# Editing an antibody against a ferredoxin family protein

The surface this antibody covers on its target, a ferredoxin family protein, runs from a cysteine-containing loop across a short helix to a strand and an acidic loop. It offers aromatic rings, exposed backbone and several carboxylates. All structures and outcomes here are model predictions, and none comes from an experiment.

Target: MSEEKLYAGIPRREIPWYPRINYELCIGCGQCYNFCPHGVYEWDEEKDRPVVVNPYECVIGCVACGKICDQDAISFPKKEEINDLIKRLREKYAHEKGGSGPGG

Starting design: VH: QVQLVQSGAEVKKPGASVKVSCKASGYPIKYLVISWVRQAPGQGIEWMGWINASIGTTNYAQKVQGRVTMTTDRSTSTAYMDLRSLRSDDTAVYYCARLLLSRYGGRITVTPFNVWGQGTTVTVSS VL: DVVMTQSPLSLPVTLGQPASISCRSSQSLVNYRGHNMLNWFQQRPGQSPRRLIYKGSNRLSGVPDRFSGSGSGTDFTLKISRVEAEDVGFYYCMQSDESPPTFGGGTKVEIK

Co-folded model of the target and the binder:
């Protein structure tokens, strides 16, 4: 399985947009796990709490699970920082993929 | 961690009703899906239904459909299972247990019962 | 609903000897990630059920290593490598792949 997931020409794995769980605040209620349709979470059946196992299935810009968490245990990176990173990565991968640069 | 504590044993006559309580502690019941099961003497475990306390939806086993009502009371953090028109074959130990549901990929998956109440014996006899 | 079939229903075993319990489902329990959504529970006399094994073969913390789960798809086995007196009771398989969750009929393990 060699096909890499891309976002705007960038390998998705290079864009760190995904939920982060503060386990000091998390009470293990399961609402985030139940809500997310993208398979971002799995349930740690031993510790009885959510785990982010597929961070790169999170839709860039989506914060829905953070909004439903009454304990405020789920955070995301600042969109401004992610947007700046995306700009730099688009330039990088334009060169590597033979973007619009000149020949020679 | 959540704990579930159930009401005490009940002796009922056929045709009566029983209401078993299941009090949740450790965090608010509104986050829980509470499943009810029963176990007749010498028999296996039979699923009766569940209630999603966050939105109030229920799902009842066909065998008890029409005779059972599952509710929650957020102010007391308590789930209830009300079984009506009791018959002798309703004699059982009734358990509440925590359940998780996931709708990933358009199907419902179940995270198993990690937390159980201690059980409530209901005896139905004439 | 998914039908879960256990065998044997009664399993007398000599102390210190192995025990093996079979569970079959009416459909595959493999989920979209390739996990076998099959659980094993122990119920000691007079107690609530306790989960021993999740996802077919994963032992929960605090469960002795003499318990092991194996199998995939529709056929699963719980083994106790050396039965101890405290292992007496009922054992249930339960599928968690599809709502409603369903249990096998149970296996009574007793010392003969």
């Amino acid at each position: 399985m060699s096909e890499e997931k891309l976002y705007a020409g960038i390998p998705r794995r290079e864009i760190p947009w995904y939920p982060r769980i503060n386990y000091e605040l998390c009470i293990g209620c399961g609402q985030c796990y139940n809500f997310c349709p993208h398979g971002v979470y799995e349930w740690d059946e031993e510790k009885d709490r959510p785990v982010v196992v597929n961070p790169y299935e999170c839709v860039i810009g989506c914060v829905a699970c953070g909004k439903i968490c009454d304990q405020d245990a789920i955070s995301f990176p600042k969109k401004e920082e992610i947007n700046d990173l995306i700009k730099r990565l688009r330039e990088k991968y334009a060169h590597e993929k033979g973007g619009s640069g000149p020949g020679g | 961690q959540v704990q579930l504590v159930q009401s005490g044993a009940e002796v009922k006559k056929p045709g009566a009703s029983v209401k078993v309580s299941c009090k949740a502690s450790g965090y608010p019941i509104k986050y829980l899906v509470i499943s009810w099961v029963r176990q007749a003497p010498g028999q296996g475990i039979e699923w009766m239904g569940w209630i999603n306390a966050s939105i109030g939806t229920t799902n009842y086993a066909q065998k008890v459909q029409g005779r059972v009502t599952m509710t929650t009371d957020r102010s007391t953090s308590t789930a209830y299972m009300d079984l009506r028109s009791l018959r002798s074959d309703d004699t059982a130990v009734y358990y509440c247990a925590r359940l998780l549901l996931s709708r990933y990929g358009g199907r419902i998956t179940v995270t198993p019962f990690n937390v159980w109440g201690q059980g409530t014996t209901v005896t139905v006899s004439s | 609903d998914v039908v879960m079939t256990q065998s044997p229903l009664s399993l007398p075993v000599t102390l210190g000897q192995p025990a093996s319990i079979s569970c079959r489902s009416s459909q595959s329990l493999v989920n979209y990630r390739g996990h076998n959504m099959l659980n094993w529970f122990q119920q000691r006399p007079g107690q609530s059920p306790r989960r021993l094994i999740y996802k077919g073969s994963n032992r929960l913390s605090g469960v002795p290593d003499r318990f092991s789960g194996s199998g995939s798809g529709t056929d699963f086995t719980l083994k106790i490598s050396r039965v101890e007196a405290e292992d007496v009771g009922f054992y249930y398989c339960m599928q968690s792949d599809e709502s409603p969750p369903t249990f096998g009929g149970g296996t009574k393990v007793e010392i003969k």

Binder residues carry a VH or VL label, and unlabelled residues belong to the target. Numbering is sequential along each chain. Each round edits the best design so far and is compared with it.

## Round 1: VH G105R/I108V/P112N and VL R33N

In CDR-H3, VH G105 grazes P37, VH P112 grazes E45, and VH I108 has no lasting contact. In CDR-L1, VL R33 forms a salt bridge with E42 and hydrogen-bonds to the G39 backbone.

The predicted effect is strongly positive, and the edits carry forward. VH N112 hydrogen-bonds to E45 and D48, and VL N33 to E42 and N54. VH T111 and VL H35 gain bonds to E45 and E42 respectively, while VH R105 and VH V108 make no steady contact. Amides suit carboxylates, so this polar network may explain the gain, though no edit is tested alone.

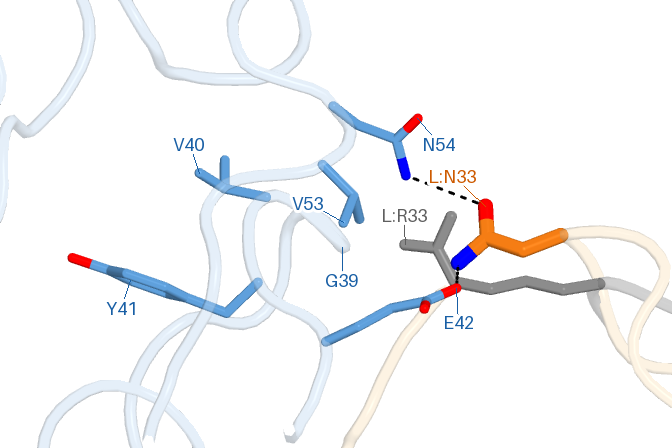
VL R33N near G39, E42 and N54, with the old side chain gray, the new one orange and target residues blue. Here and below, any dashes link polar atoms that lie close in one sampled model; only those that persist from model to model count as bonds in the text.

## Round 2: VH Y31T/R98L/N112K and VL S61H

VH Y31 lies against I27, C29, Q31 and D70, hydrogen-bonding to the last. VH R98 bonds to the G28 and C29 backbone and pairs with D48. VH N112 holds E45 and D48, and VL S61 brushes E46.

This variant underperforms badly in silico. VH T31 reaches only C29 and Q31, VH L98 and VL H61 lose touch with the target, and VH K112 bridges to D48 but releases E45. Losing several anchors together probably outweighs the new charge pair.

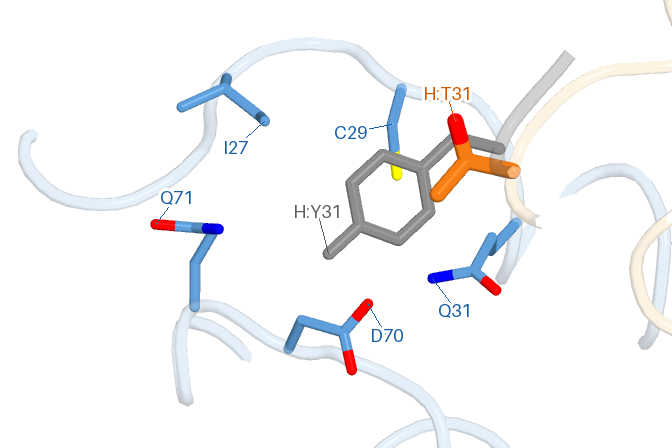
VH Y31T beside I27, C29, Q31 and D70.

## Round 3: VH S54K/L101N/R103L/N112K

VH S54, in CDR-H2, skims Q31, and VH R103 skims C36 through H38. The backbone of VH L101 bonds to N34, while VH N112 engages E45 and D48.

The predicted effect is negative. VH K54 gains a hydrogen bond to Q31 and a salt bridge with D70, and VH L103 touches only lightly. VH N101 loses the N34 bond, however, and VH K112 again lets go of E45, pairing with D48 as VH R98 loses it. Those lost hydrogen bonds may matter more than the added charges.

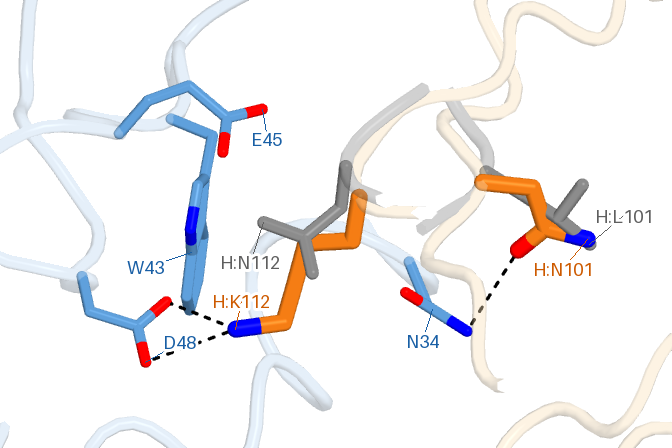
VH N112K and VH L101N with N34, W43, E45 and D48.

## Round 4: VH N114Y

VH N114, late in CDR-H3, sits at the fringe of E45 and D48.

The tyrosine underperforms in silico and finds no stable partner. VL S61 gains a bond to E46, but VH R98 loses its bond to C29 and VL L60 leaves E45. The bulky ring may be displacing its neighbors.

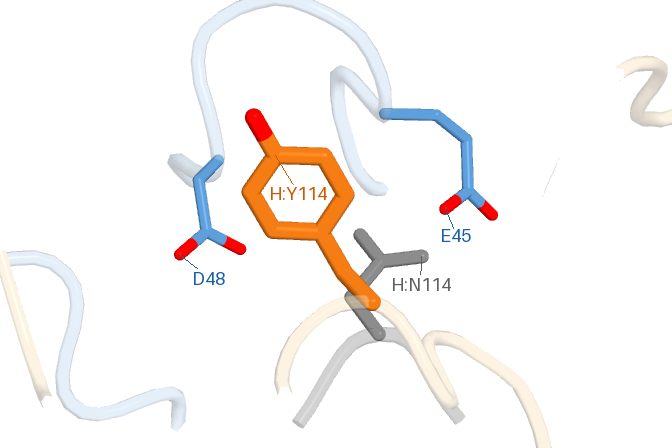
VH N114Y next to E45 and D48.

## Round 5: VH Y31I/T111K

VH Y31 spans the patch from I27 to D70, and VH T111 hydrogen-bonds to E45.

Here the predicted effect is strongly negative. VH K111 leaves E45 for Y33 and E42. VH I31, like the earlier threonine, misses I27 and D70, and VH K30 loses its D70 salt bridge. Tyrosine's long ring and hydroxyl seem well matched to this patch, although both replacements come with other edits.

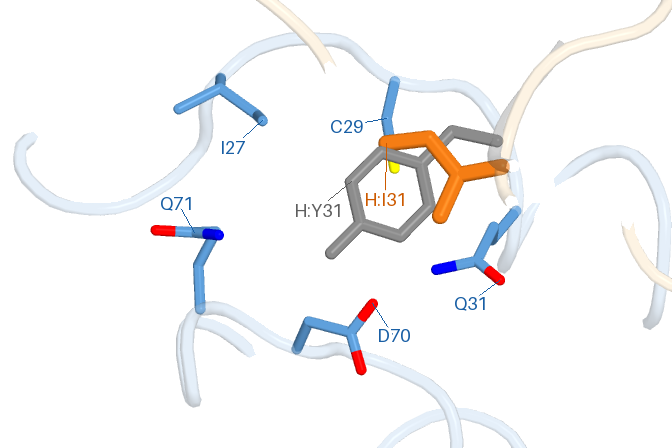
VH Y31I among I27, C29, Q31 and D70.

## Round 6: VH S102A

VH S102 rests against the ring of Y33.

Alanine outperforms serine in silico and is kept. It still rests on Y33, while VH L101 now packs against N34 and VH R103 settles onto P37 and bonds to the F35 backbone. A few contacts go, including the salt bridge between VH R98 and D48. Removing the hydroxyl may let CDR-H3 sit more closely on the helix end.

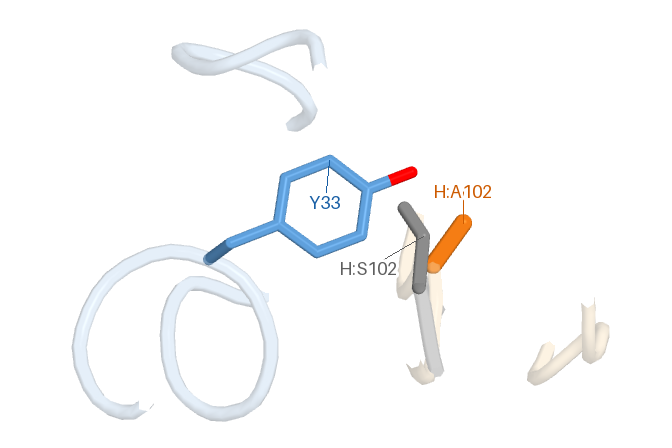
VH S102A beside Y33.

## Round 7: VH K30N/T57E

VH K30 forms a salt bridge with D70, and VH T57 has no regular target partner.

With a positive predicted effect, this pair carries forward. VH N30 merely brushes Q31, VH E57 makes no steady contact, and VH R103 shifts its backbone partner from F35 to N34. The contacts do not explain the gain, but the salt bridge appears dispensable.

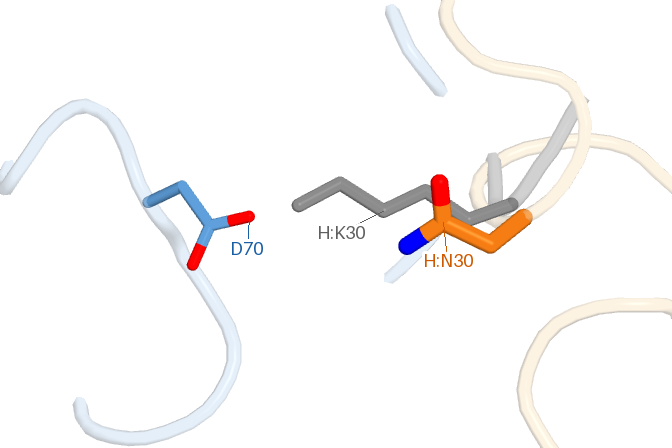
VH K30N near D70.

## Round 8: VH N30Y/L99V/A102S/V110A

VH N30 brushes Q31, and VH A102 lies on Y33. Neither VH L99 nor VH V110 holds the target.

The combination outperforms in silico and becomes the best design so far. VH Y30 grazes Q31 and D70, the restored VH S102 grazes Y33, and the other new residues stay clear. Contacts offer no obvious reason. A change in loop shape is possible, and alanine at VH 102 is evidently not required in this setting.

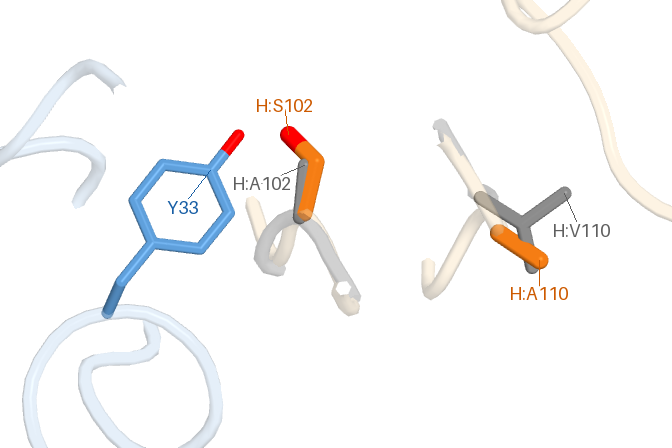
VH A102S and VH V110A, shown with Y33.

## Round 9: VH Y30W/R103E/Y104F and VL Y32F

VH R103 now stretches along N34 through P37 and bonds to the N34 backbone. VH Y104 packs against H38, VL Y32 against G39, and VH Y30 lightly meets Q31 and D70.

The set underperforms in silico. VH E103 retains only P37, and VH F104 loses H38. VL F32 keeps G39, and VH W30 still skims Q31. Helix ends like this one expose carbonyls, to which glutamate cannot normally donate a hydrogen bond, so that edit is a plausible contributor.

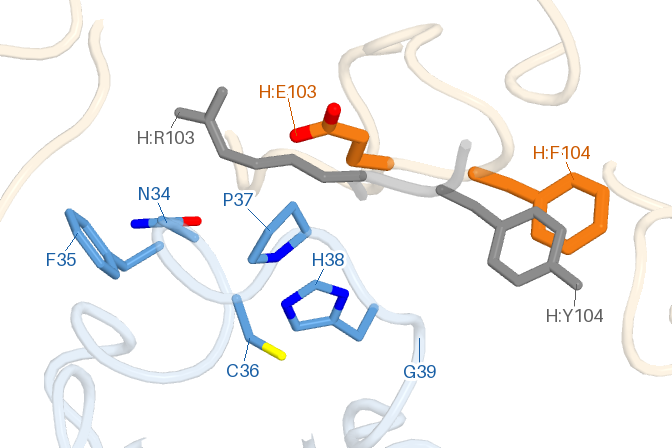
VH R103E/Y104F along N34 through G39.

## Round 10: VH R103P and VL Y32N

VH R103 covers the helix end, and VL Y32 covers G39.

The predicted effect is negative. VH P103 touches only P37, and VL N32 loses G39. Proline has no hydrogen-bond donor and asparagine lacks tyrosine's broad face, so either could be responsible.

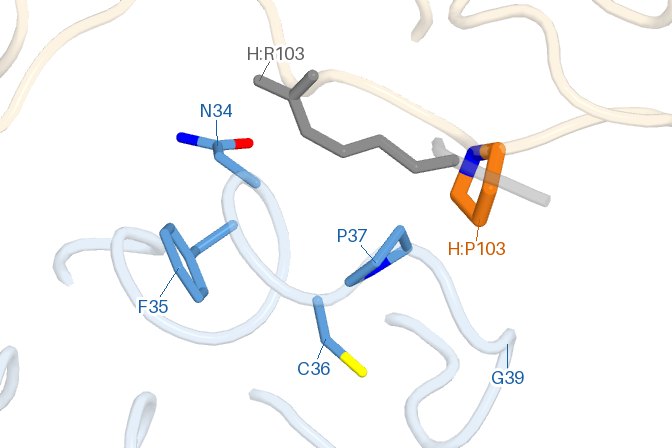
VH R103P near N34 through P37 and G39.

## Round 11: VH L101Y/R103G

VH L101 and VH R103 both pack against N34 and hydrogen-bond to it.

In silico, this pair underperforms by a wide margin. VH Y101 preserves leucine's contacts, but VH G103 only grazes P37. The missing side chain, and perhaps glycine's flexibility, is the likelier cause, though tyrosine could contribute.

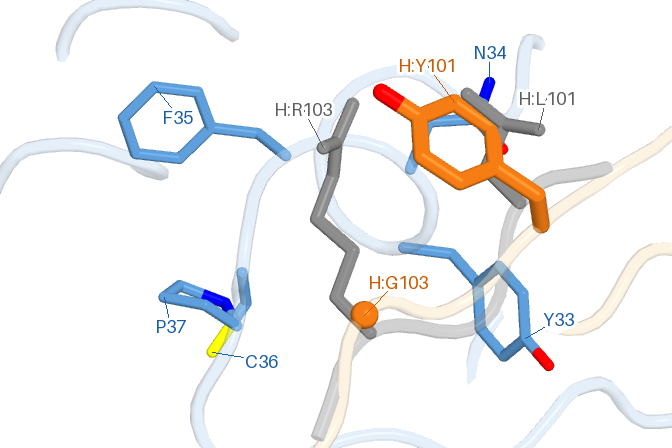
VH R103G/L101Y beside Y33 through P37.

## Round 12: VH S54Y

VH S54 makes only glancing contact with Q31.

The predicted effect is neutral, so serine stays. VH Y54 packs against Q31, I68 and D70 and bonds to the backbone of the latter two, while nearby CDR-H1 contacts rearrange. The cost of burying polar groups may offset the larger footprint.

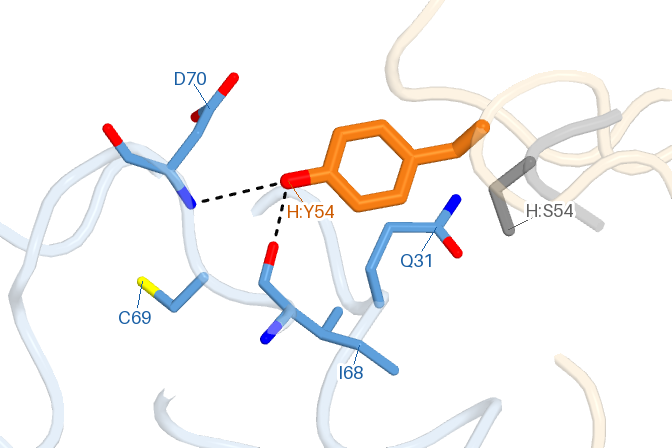
VH S54Y with Q31, I68, C69 and D70.

## Round 13: VH Y30K/N114G and VL G56A/D97N

VH Y30 skims Q31 and D70, and VH N114 by now hydrogen-bonds to E45. VL G56 and VL D97 have no lasting target contacts.

The variant performs about the same in silico and is set aside. VH K30 and VH R98 regain their salt bridges with D70 and D48, VH G114 gives up E45, and the VL edits add no contact. Gains and losses may cancel, or these contacts may count for little.

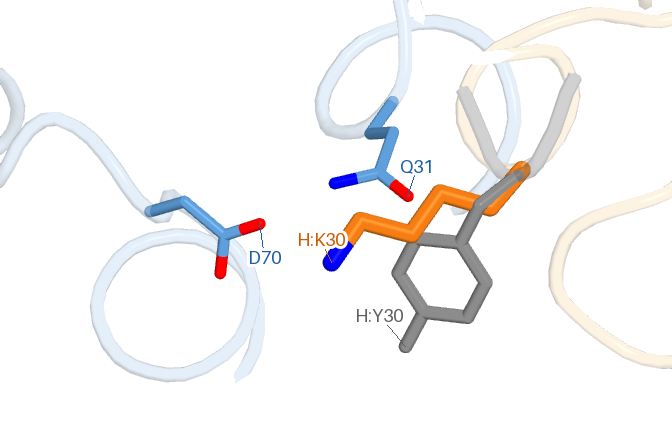
VH Y30K near Q31 and D70.

## Round 14: VH L100A/S102K/R103K/R105A

VH L100 packs against Y33 and W43, and VH R103 holds N34 through P37. VH S102 brushes Y33, and VH R105 brushes P37.

A strongly negative predicted effect follows. VH A100 loses W43, VH K103 keeps only P37, and VH A105 remains peripheral. VH K102 engages Y33 and E42, but VL H35 loses its bond to E42 and VH N112 its bond to E45. Reduced packing and a disturbed polar network probably share the blame.

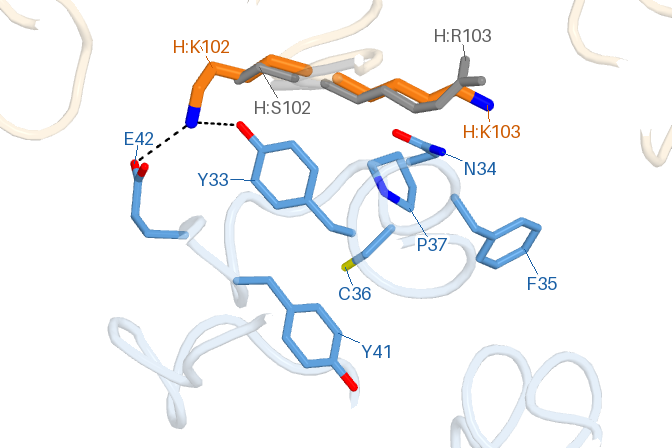
VH R103K/S102K with Y33 through P37, Y41 and E42.

## Round 15: VH R103Q

VH R103 lies across the helix end, bonded to the N34 backbone.

Glutamine's predicted effect is neutral, and arginine stays. VH Q103 bonds to the N34 and F35 backbone, packs against P37 and adds a backbone-to-backbone bond with G39. This suggests that hydrogen bonding matters more here than positive charge.

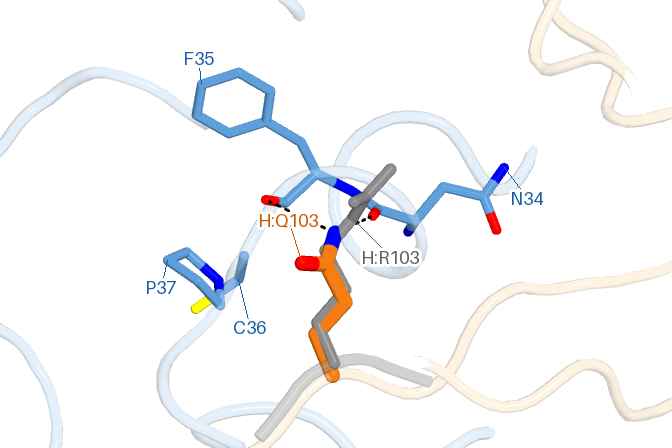
VH R103Q against N34, F35, C36 and P37.

## What this target wants from a binder

The best design overall comes from round 8. It far outperforms the start in silico, with a confidently predicted interface. It carries VH K30Y/T57E/L99V/G105R/I108V/V110A/P112N and VL R33N.

Final design: VH: QVQLVQSGAEVKKPGASVKVSCKASGYPIYYLVISWVRQAPGQGIEWMGWINASIGETNYAQKVQGRVTMTTDRSTSTAYMDLRSLRSDDTAVYYCARVLLSRYRGRVTATNFNVWGQGTTVTVSS VL: DVVMTQSPLSLPVTLGQPASISCRSSQSLVNYNGHNMLNWFQQRPGQSPRRLIYKGSNRLSGVPDRFSGSGSGTDFTLKISRVEAEDVGFYYCMQSDESPPTFGGGTKVEIK

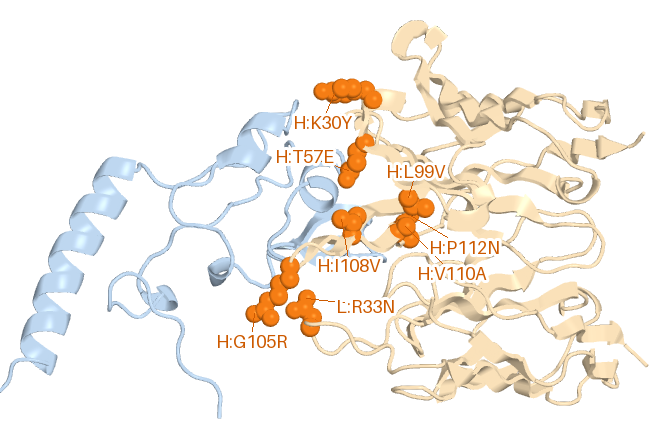
The final complex, with the target pale blue, the binder pale orange and side chains that differ from the start as orange spheres.

Around the cysteine-containing loop, the predictions favor tyrosine at VH 31 to reach from C29 to D70, alongside VH Y27 and VH R98, which bond to the target's backbone. In the middle, they favor leucine at VH 100 against Y33 and W43, a backbone bond from VH 101 to N34, and a small residue at VH 102. VH 103 does best with a donor that reaches the N34 backbone, either arginine or glutamine. VH Y104 and VL Y32 cover H38 and G39.

On the acidic side, the favored design uses VH N112, VL N33 and VL H35 to hydrogen-bond with E45 and E42, backed by salt bridges from VL R51 and VL K55. Extra salt bridges are no sure gain, since every variant with lysine at VH 102, 111 or 112 underperforms in silico. The predictions also discourage tyrosine at VH 114, shortening VH 31, and glutamate, proline, glycine or lysine at VH 103. Apart from VH 114, these cautions rest on combined edits and remain tentative.